Client: This site mixes exposed aromatic and aliphatic side chains with acidic and basic ones. How does a binder cover the greasy parts without burying a charge or placing like charges together?

Consultant: That is the problem posed by this target, a DUF2158 domain-containing protein from Hyphomicrobiales. Every structure and binding effect we discuss is inferred by computation, not observed.

Client: The target sequence is: MTYRTGDHVKHIPSGEEWVVAWCDGDDLAWCGWPDGMARTSDCRLVKRASDDEHMRAVFEVSKSDGPRGAKVRRMYPEVAARAAKEGE

The starting binder, a nanobody, is: QVQLQESGGGLVQAGGSLRLSCAASGRTRSIANIGWFRKAPGKEREFVAAISWALGYTYYADSVKGRFAFSRDNAKNTVYLQMNSLKPEDTAVYYCVARVETGGGEKAPDYVDYWGQGTQVTVSS

Structure prediction before any mutation:
């Protein structure tokens, strides 16, 4: 199963529900308190982000100065370029 | 690098309401999450509520669900905790906490937590 930024997933081992920050192969970064990493294969889909929700989520995460923002900017360079222009 | 200024605490009667504010300044673009913890006498510090900074997803401790509402004013880098239906058990010092990404790799970001000074909430019977 491939997930994308903005999807909601359930982490089967913990039973917790998370919002996906990015997913790249078997690496899934999730947002919560605390933030964390999980294996994609340990998750199942709760709610698929619509195209608009996904693009908005990518846009917002890509504005972050931290490593998650950097990762999302590399994965979605066209959306990241738009976010940089609007942040000016 | 991130400074947090809390306000809005005080004394209220049970059933009343208060609204806590936390204004963030400094390098706020690196905030991953911001939220509220509380410390009551004789108890360990406990999580109350938080928001994912970029994604706007909010989450609450079970003890406050339905009574507390977390919100954010993006224009002012300020978050709020609206506390309704207050109970004596909600009496505590409430701390605003920002978790900031400071470096590290995409799979293992480094974080630093910045804590506010705390604001006292007292709920009388």
């Amino acid at each position: 199963m491939t997930y994308r930024t903005g999807d909601h997933v359930k982490h089967i081992p913990s039973g917790e529900e998370w919002v996906v920050a990015w997913c790249d192969g078997d690496d899934l970064a999730w947002c919560g308190w605390p933030d964390g990493m999980a294996r994609t294969s340990d998750c199942r889909l709760v709610k698929r982000a619509s195209d608009d929700e996904h693009m908005r989520a990518v846009f917002e995460v890509s504005k972050s100065d931290g490593p998650r923002g950097a990762k999302v900017r590399r994965m979605y360079p066209e959306v990241a370029a738009r976010a940089a222009k609007e942040g000016e | 690098q991130v400074q947090l200024q809390e306000s809005g605490g005080g004394l209220v009667q049970a059933g009343g309401s208060l609204r806590l504010s936390c204004a963030a300044s400094g390098r706020t673009r690196s905030i991953a999450n911001i939220g509220w913890f509380r410390k009551a006498p004789g108890k360990e510090r406990e999580f109350v509520a938080a928001i994912s900074w970029a994604l706007g997803y909010t989450y609450y401790a079970d003890s406050v669900k339905g009574r507390f509402a977390f919100s954010r004013d993006n224009a002012k880098n300020t978050v709020y905790l609206q506390m309704n239906s207050l109970k004596p058990e909600d009496t505590a010092v409430y701390y605003c906490v920002a978790r900031v990404e400071t470096g590290g790799g995409e799979k293992a970001p480094d974080y630093v937590d910045y804590w506010g000074q705390g604001t006292q909430v007292t709920v009388s019977s």

Consultant: We number each chain sequentially, without an antibody numbering scheme. Edits are always in the binder, and each design is compared with the parent sequence, the best so far.

Client: Binder P109, in CDR3, only grazes target P67. With P109I, would you expect a stronger or weaker binder?

Consultant: Weaker, by prediction. Isoleucine packs against P67, and binder E101 gains a salt bridge to target R68, but binder E106 and K107 lose their packing on target W22 and M37. The loop may be trading away more than it gains.

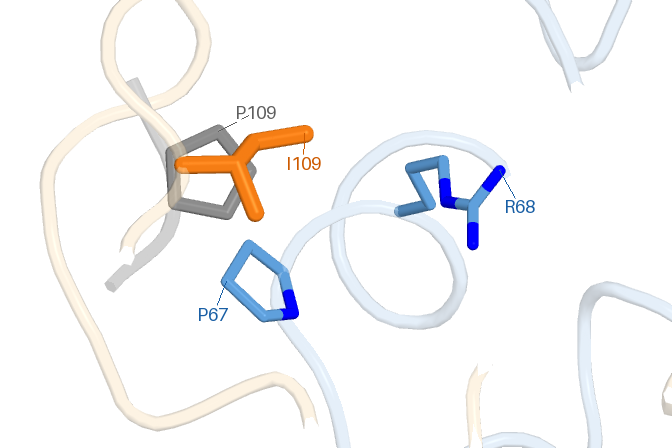
P109I beside target P67 and R68, with the old side chain gray, the new one orange and target residues blue. Only one of the repeated predictions is pictured each time, with dashes for its possible hydrogen bonds; only those that persist from model to model count as bonds in the text.

Client: Binder L55, in CDR2, packs against target V19, C31, A57 and V61. Would L55R hurt binding?

Consultant: Yes, it's predicted to hurt badly, and no reliable binding pose emerges. Those four residues form a nonpolar patch, where arginine would presumably have to shed water without finding a partner for its charge.

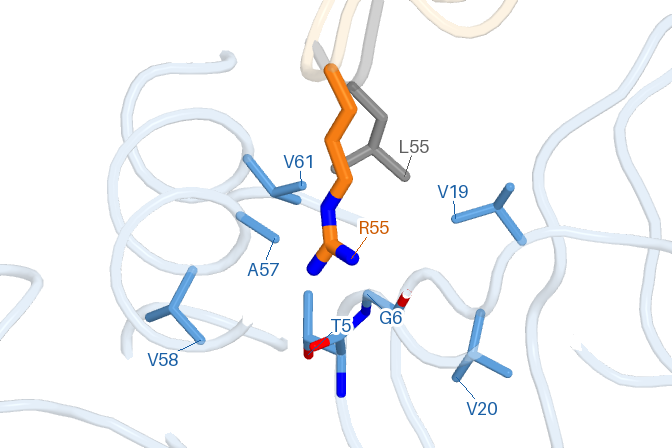
L55R laid onto the parent's pose, with target residues including V19, A57 and V61.

Client: Binder G104, in CDR3, just brushes target P67. What happens with G104L?

Consultant: Predicted binding deteriorates, and the binder's placement becomes uncertain. Glycine allows backbone angles that other residues resist, so the loop may need its flexibility or its small size.

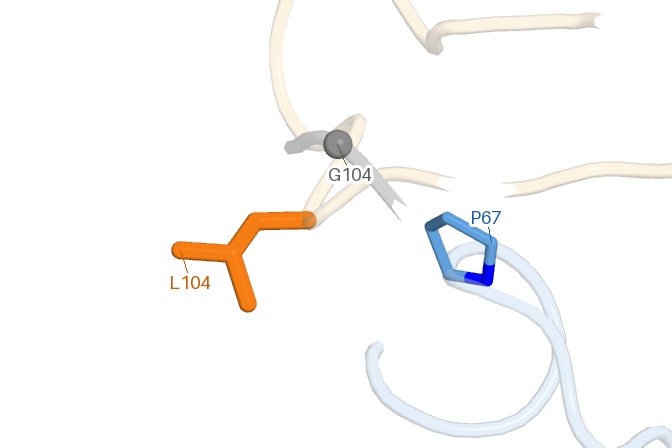
G104L with target P67.

Client: Binder R29, in CDR1, hydrogen-bonds through its backbone to target S64 and D65, and packs on D65. Would R29P outcompete the parent sequence?

Consultant: Plausibly not; they look evenly matched in the predictions. Proline, lacking a backbone NH, only skims target K63, S64 and D65. New contacts elsewhere, including a hydrogen bond from binder Y111 to target D35, may compensate.

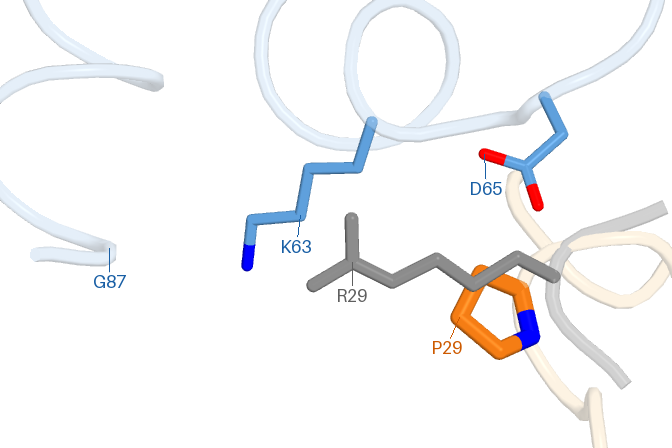
R29P near target K63 and D65.

Client: If R29E reverses the charge at that same contact with target S64 and D65, is the binder stronger or weaker?

Consultant: Neither; predicted binding is comparable. Glutamate makes no lasting contact, and target D35 exchanges its hydrogen bond with binder N33 for one with binder Y111. The arginine's charge appears dispensable.

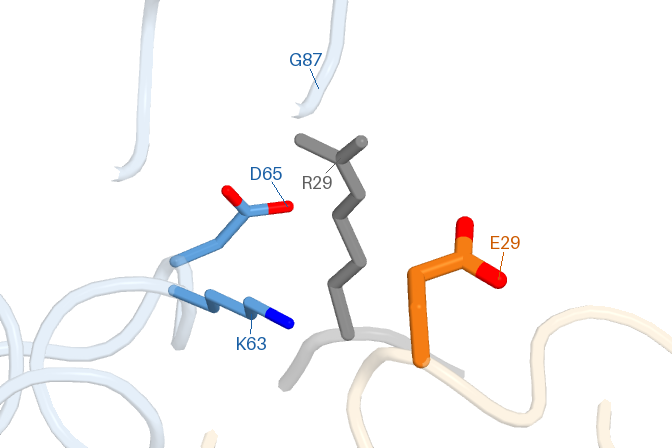
R29E near target K63 and D65.

Client: Binder K107, in CDR3, packs on target D27 and M37 and forms a salt bridge with D27. Would K107H hurt?

Consultant: No, the predictions show no real effect. Histidine keeps both packing contacts, adds target W22 and hydrogen-bonds to D27. A hydrogen bond to this carboxylate can apparently stand in for the ion pair.

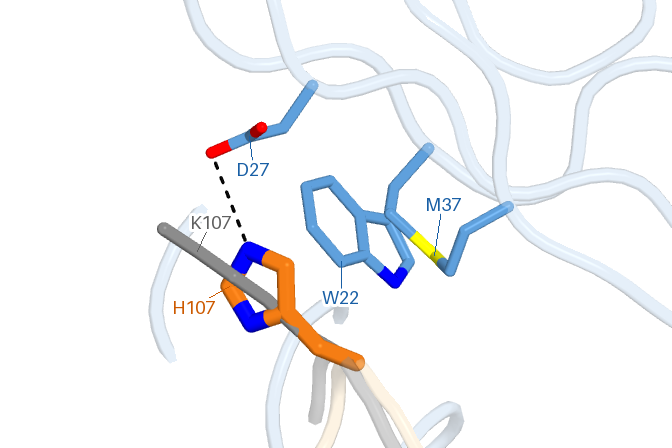
K107H with target W22, D27 and M37.

Client: Binder Y59, in CDR2, packs on target G32 and hydrogen-bonds to its backbone. Binder E106, in CDR3, packs on target W22 and K71 and forms salt bridges with K71 and R74. What happens with Y59E/E106Q?

Consultant: Binding is expected to deteriorate, with no dependable pose. One edit replaces an aromatic contact with a charge, while the other removes the charge behind two salt bridges. Either could be costly, and this design cannot separate them.

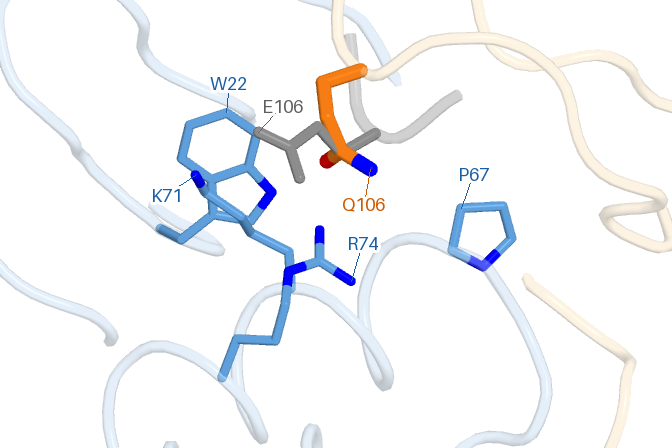
E106Q, one of the paired edits, with target W22, P67, K71 and R74.

Client: Back to binder L55, on the patch of target V19, C31, A57 and V61. Would L55P outcompete the parent sequence?

Consultant: They are predicted to be evenly matched. Proline packs only on A57, but binder S52 and Y59 take up contact with C31, and binder R72 forms a salt bridge with target E60. The patch seems to tolerate a smaller nonpolar residue when others fill in.

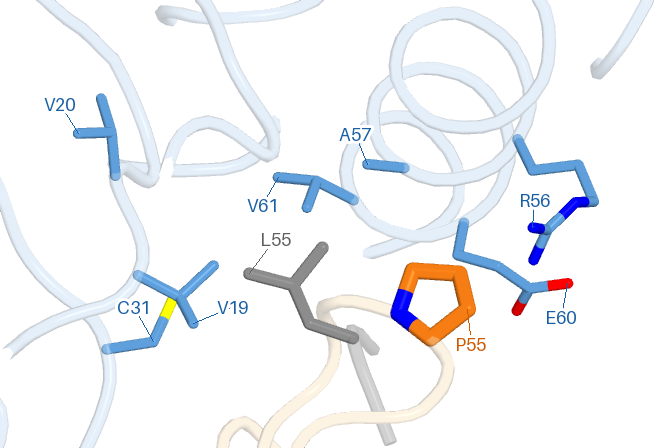
L55P among target residues including V19, C31, A57 and V61.

Client: G104M puts a more flexible side chain than leucine where binder glycine grazes target P67. Stronger or weaker?

Consultant: Weaker in the predictions, again without a trustworthy pose. Since leucine and methionine both lose, the likely problem is added bulk or the loss of glycine's backbone freedom.

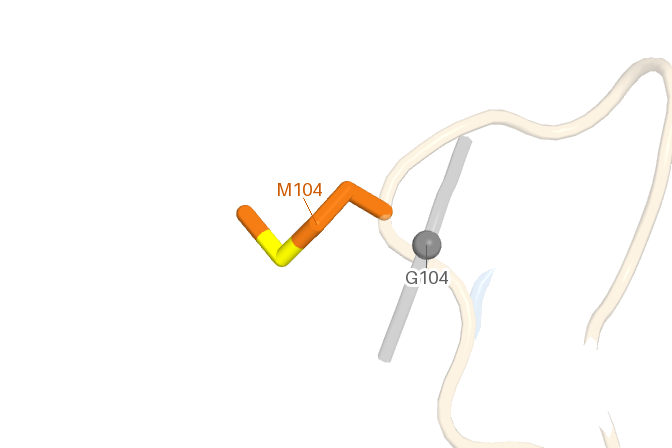
G104M, with no target residue close enough to be drawn.

Client: Would L55I hurt, given binder L55's packing on target V19, C31, A57 and V61?

Consultant: No real effect is predicted. Isoleucine keeps all but A57, and binder Y59 adds contact with C31. Together with proline and arginine, this suggests that nonpolar character matters more here than exact shape.

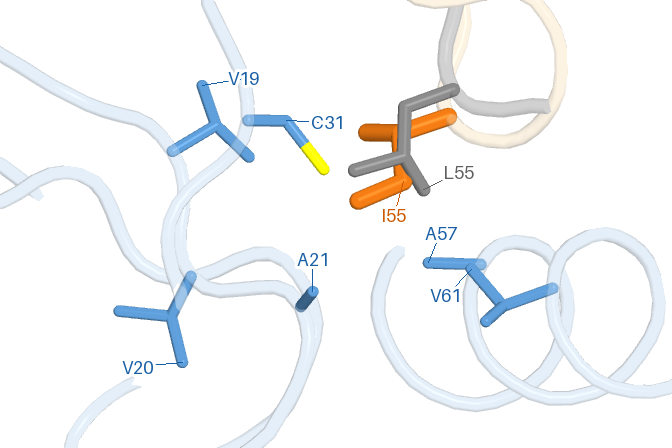
L55I among target residues including V19, C31, A57 and V61.

Client: What happens when R29S shortens the binder residue lying against target S64 and D65?

Consultant: Predicted binding stays level. Serine hydrogen-bonds to D65, and binder Y111 again replaces binder N33 in bonding to target D35. The interface seems able to rearrange around this position at little cost.

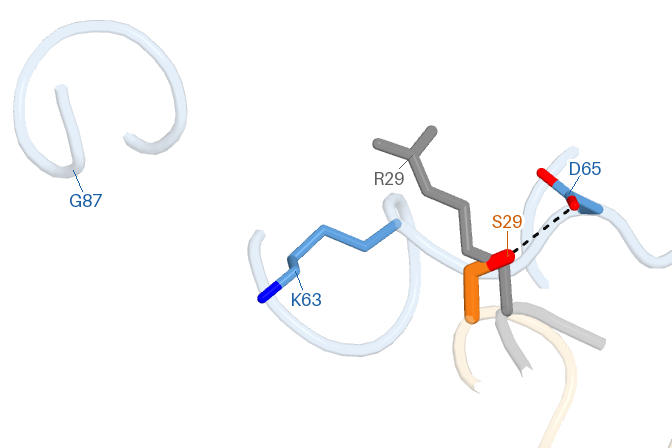
R29S near target K63 and D65.

Client: Binder K107 pairs with target D27 and packs on M37. Would K107D outcompete the parent sequence?

Consultant: No, it is predicted to lose. Aspartate leaves D27 and hardly reaches M37. Binder E106 also loses its packing on target W22 and its salt bridge to K71, and binder Y59 its hydrogen bond to target G32. Unlike lysine or histidine, aspartate probably repels D27, unsettling the loop.

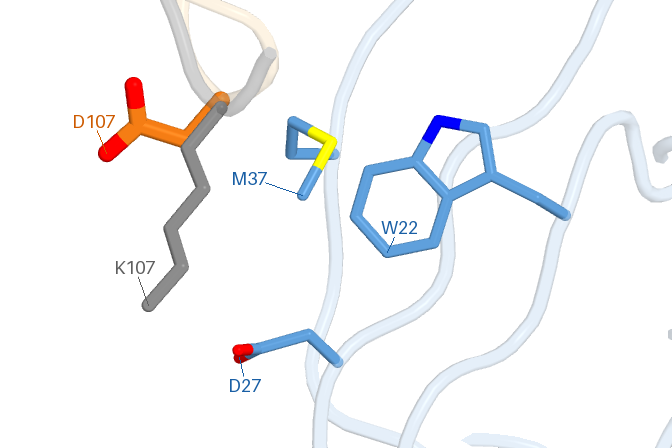
K107D with target W22, D27 and M37.

Client: Binder G35, at the end of CDR1, scarcely reaches target W33. Does G35I make a stronger or weaker binder?

Consultant: Stronger, by prediction, so it becomes the parent sequence. Isoleucine packs on W33, joining binder N33, F37, F47, A50 and V97, which surround it in the starting design. It probably fills a gap beside the indole ring, burying more nonpolar surface. Binder N33 and S52 gain hydrogen bonds to target D35, and binder Y57 to target H8, though a few other contacts lapse.

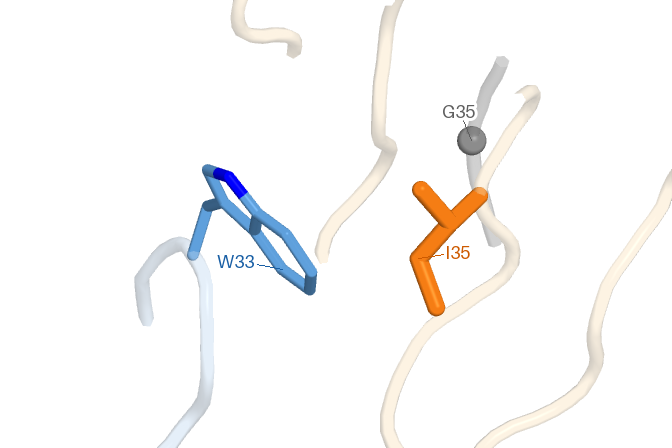
G35I with target W33.

Client: In this parent, binder R29 hydrogen-bonds to target K63, S64 and D65 and also forms a salt bridge with D65. Would R29F hurt?

Consultant: No, predicted binding is about the same. Phenylalanine makes only glancing contact with those three, while binder R27 takes over the salt bridge to D65. That handover may explain why even a well-connected arginine is replaceable.

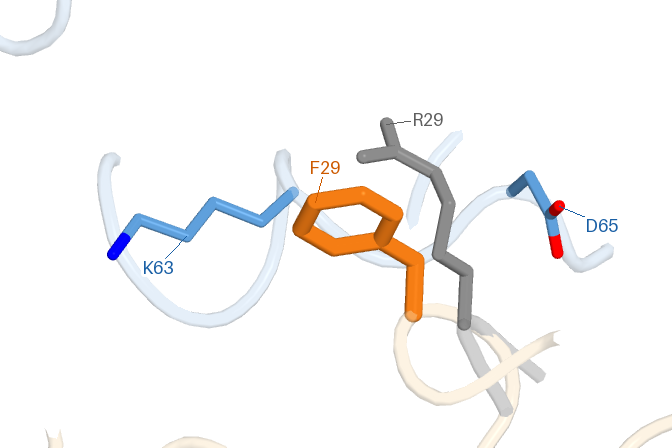
R29F near target K63 and D65.

Client: Binder I35 packs on target W33. What happens with I35L?

Consultant: Binding is expected to stay level. Leucine also packs on W33; binder R99 gains contact with that ring as binder F37 loses it, and two hydrogen bonds to target D35 disappear. Either aliphatic shape seems to fill the space, and the parent keeps isoleucine.

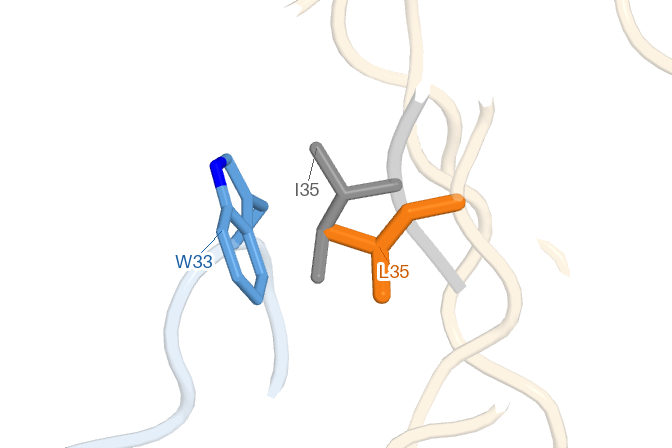
I35L with target W33.

Client: Binder S30, in CDR1, lightly touches target S64, D65 and G66. Would S30Y outcompete the parent sequence?

Consultant: Yes, the predictions favor it, and it joins G35I in the parent sequence. Tyrosine packs on D65 and G66, while binder S52 gains packing on target C31 and G32. Glycine leaves the target's backbone exposed, which plausibly gives a broad ring somewhere to lie.

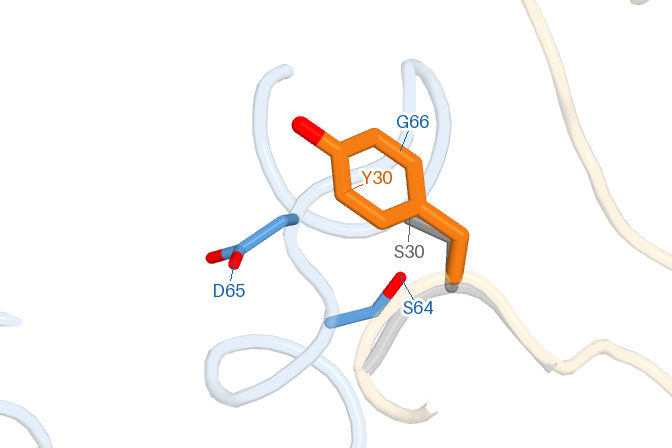
S30Y with target S64, D65 and G66.

Client: Binder Y59 now packs on target G32 and W33 and hydrogen-bonds to the backbone of target C31. Is Y59T stronger or weaker?

Consultant: Neither; it is computed to be comparable. Threonine keeps the W33 contact, while binder Y57 picks up target G32 and swaps its hydrogen bond from target H8 to the backbone of target E17. With that neighbor covering for it, the ring at 59 seems optional.

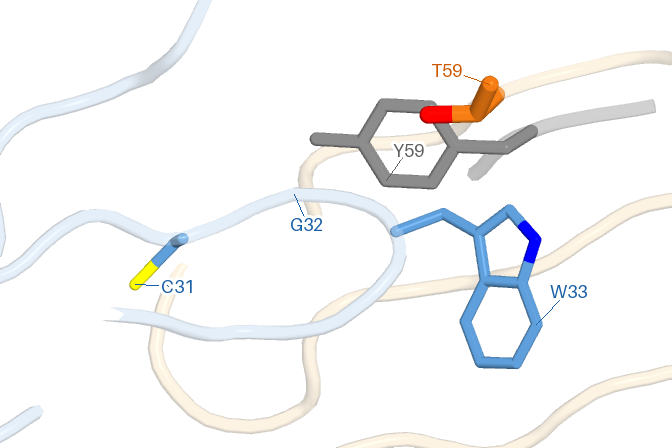
Y59T with target C31, G32 and W33.

Client: Binder P109 now just grazes target M37, and binder D113, also in CDR3, has no lasting target contact. Would P109I/D113N hurt?

Consultant: No, it is predicted to help, and both edits are kept. Isoleucine packs on M37, a suitably nonpolar partner, while asparagine still makes no steady contact. Binder N33 gains packing on target D35, though binder Y57 loses its bond to target H8 and binder E106 its packing on target W22. P109I alone loses on the starting sequence, so the gain could depend on the changed parent, on D113N or on both. The contacts don't settle which.

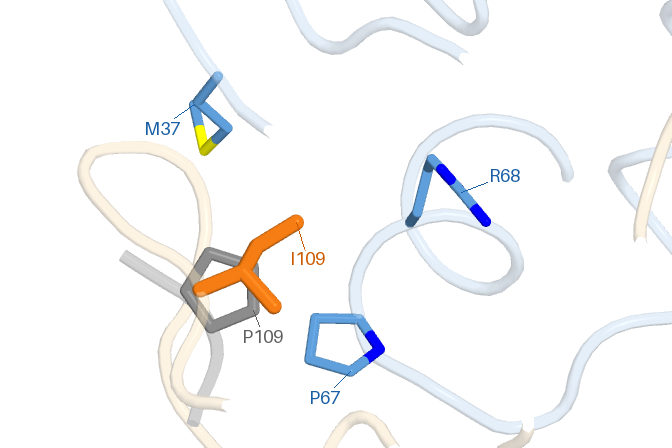
P109I, one of the paired edits, with target M37, P67 and R68.

Client: Which design is best overall?

Consultant: The one carrying S30Y/G35I/P109I/D113N. It is predicted to bind far better than the start, and its interface is modelled with confidence.

Its sequence is: QVQLQESGGGLVQAGGSLRLSCAASGRTRYIANIIWFRKAPGKEREFVAAISWALGYTYYADSVKGRFAFSRDNAKNTVYLQMNSLKPEDTAVYYCVARVETGGGEKAIDYVNYWGQGTQVTVSS

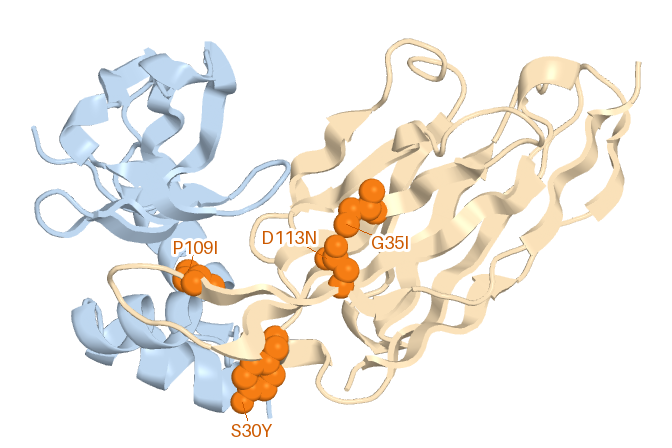
The whole final complex, with the target pale blue, the binder pale orange and side chains that differ from the start as orange spheres.

Client: So what does this target want from a binder?

Consultant: The predictions favor covering two nonpolar features. Target W33 is enclosed by binder N33, I35, F47, A50 and Y59, with isoleucine or leucine preferred to glycine at 35. The target patch of V19, C31, A57 and V61 suits a nonpolar residue at binder 55. Alongside these, they favor tyrosine at binder 30 against target D65 and G66, and lysine or histidine at binder 107 facing target D27.

The best model also has binder N33 and S52 hydrogen-bonding to target G32 and D35, binder E101 paired with target R68, and binder E106 with target K71 and R74, although no design tests these alone. Isoleucine at binder 109 is favored only in the later parent, together with D113N. Binder 29 accepts varied chemistry, and 59 accepts threonine. The predictions argue against arginine at 55, aspartate at 107, bulky replacements for glycine at 104, and the combination Y59E/E106Q.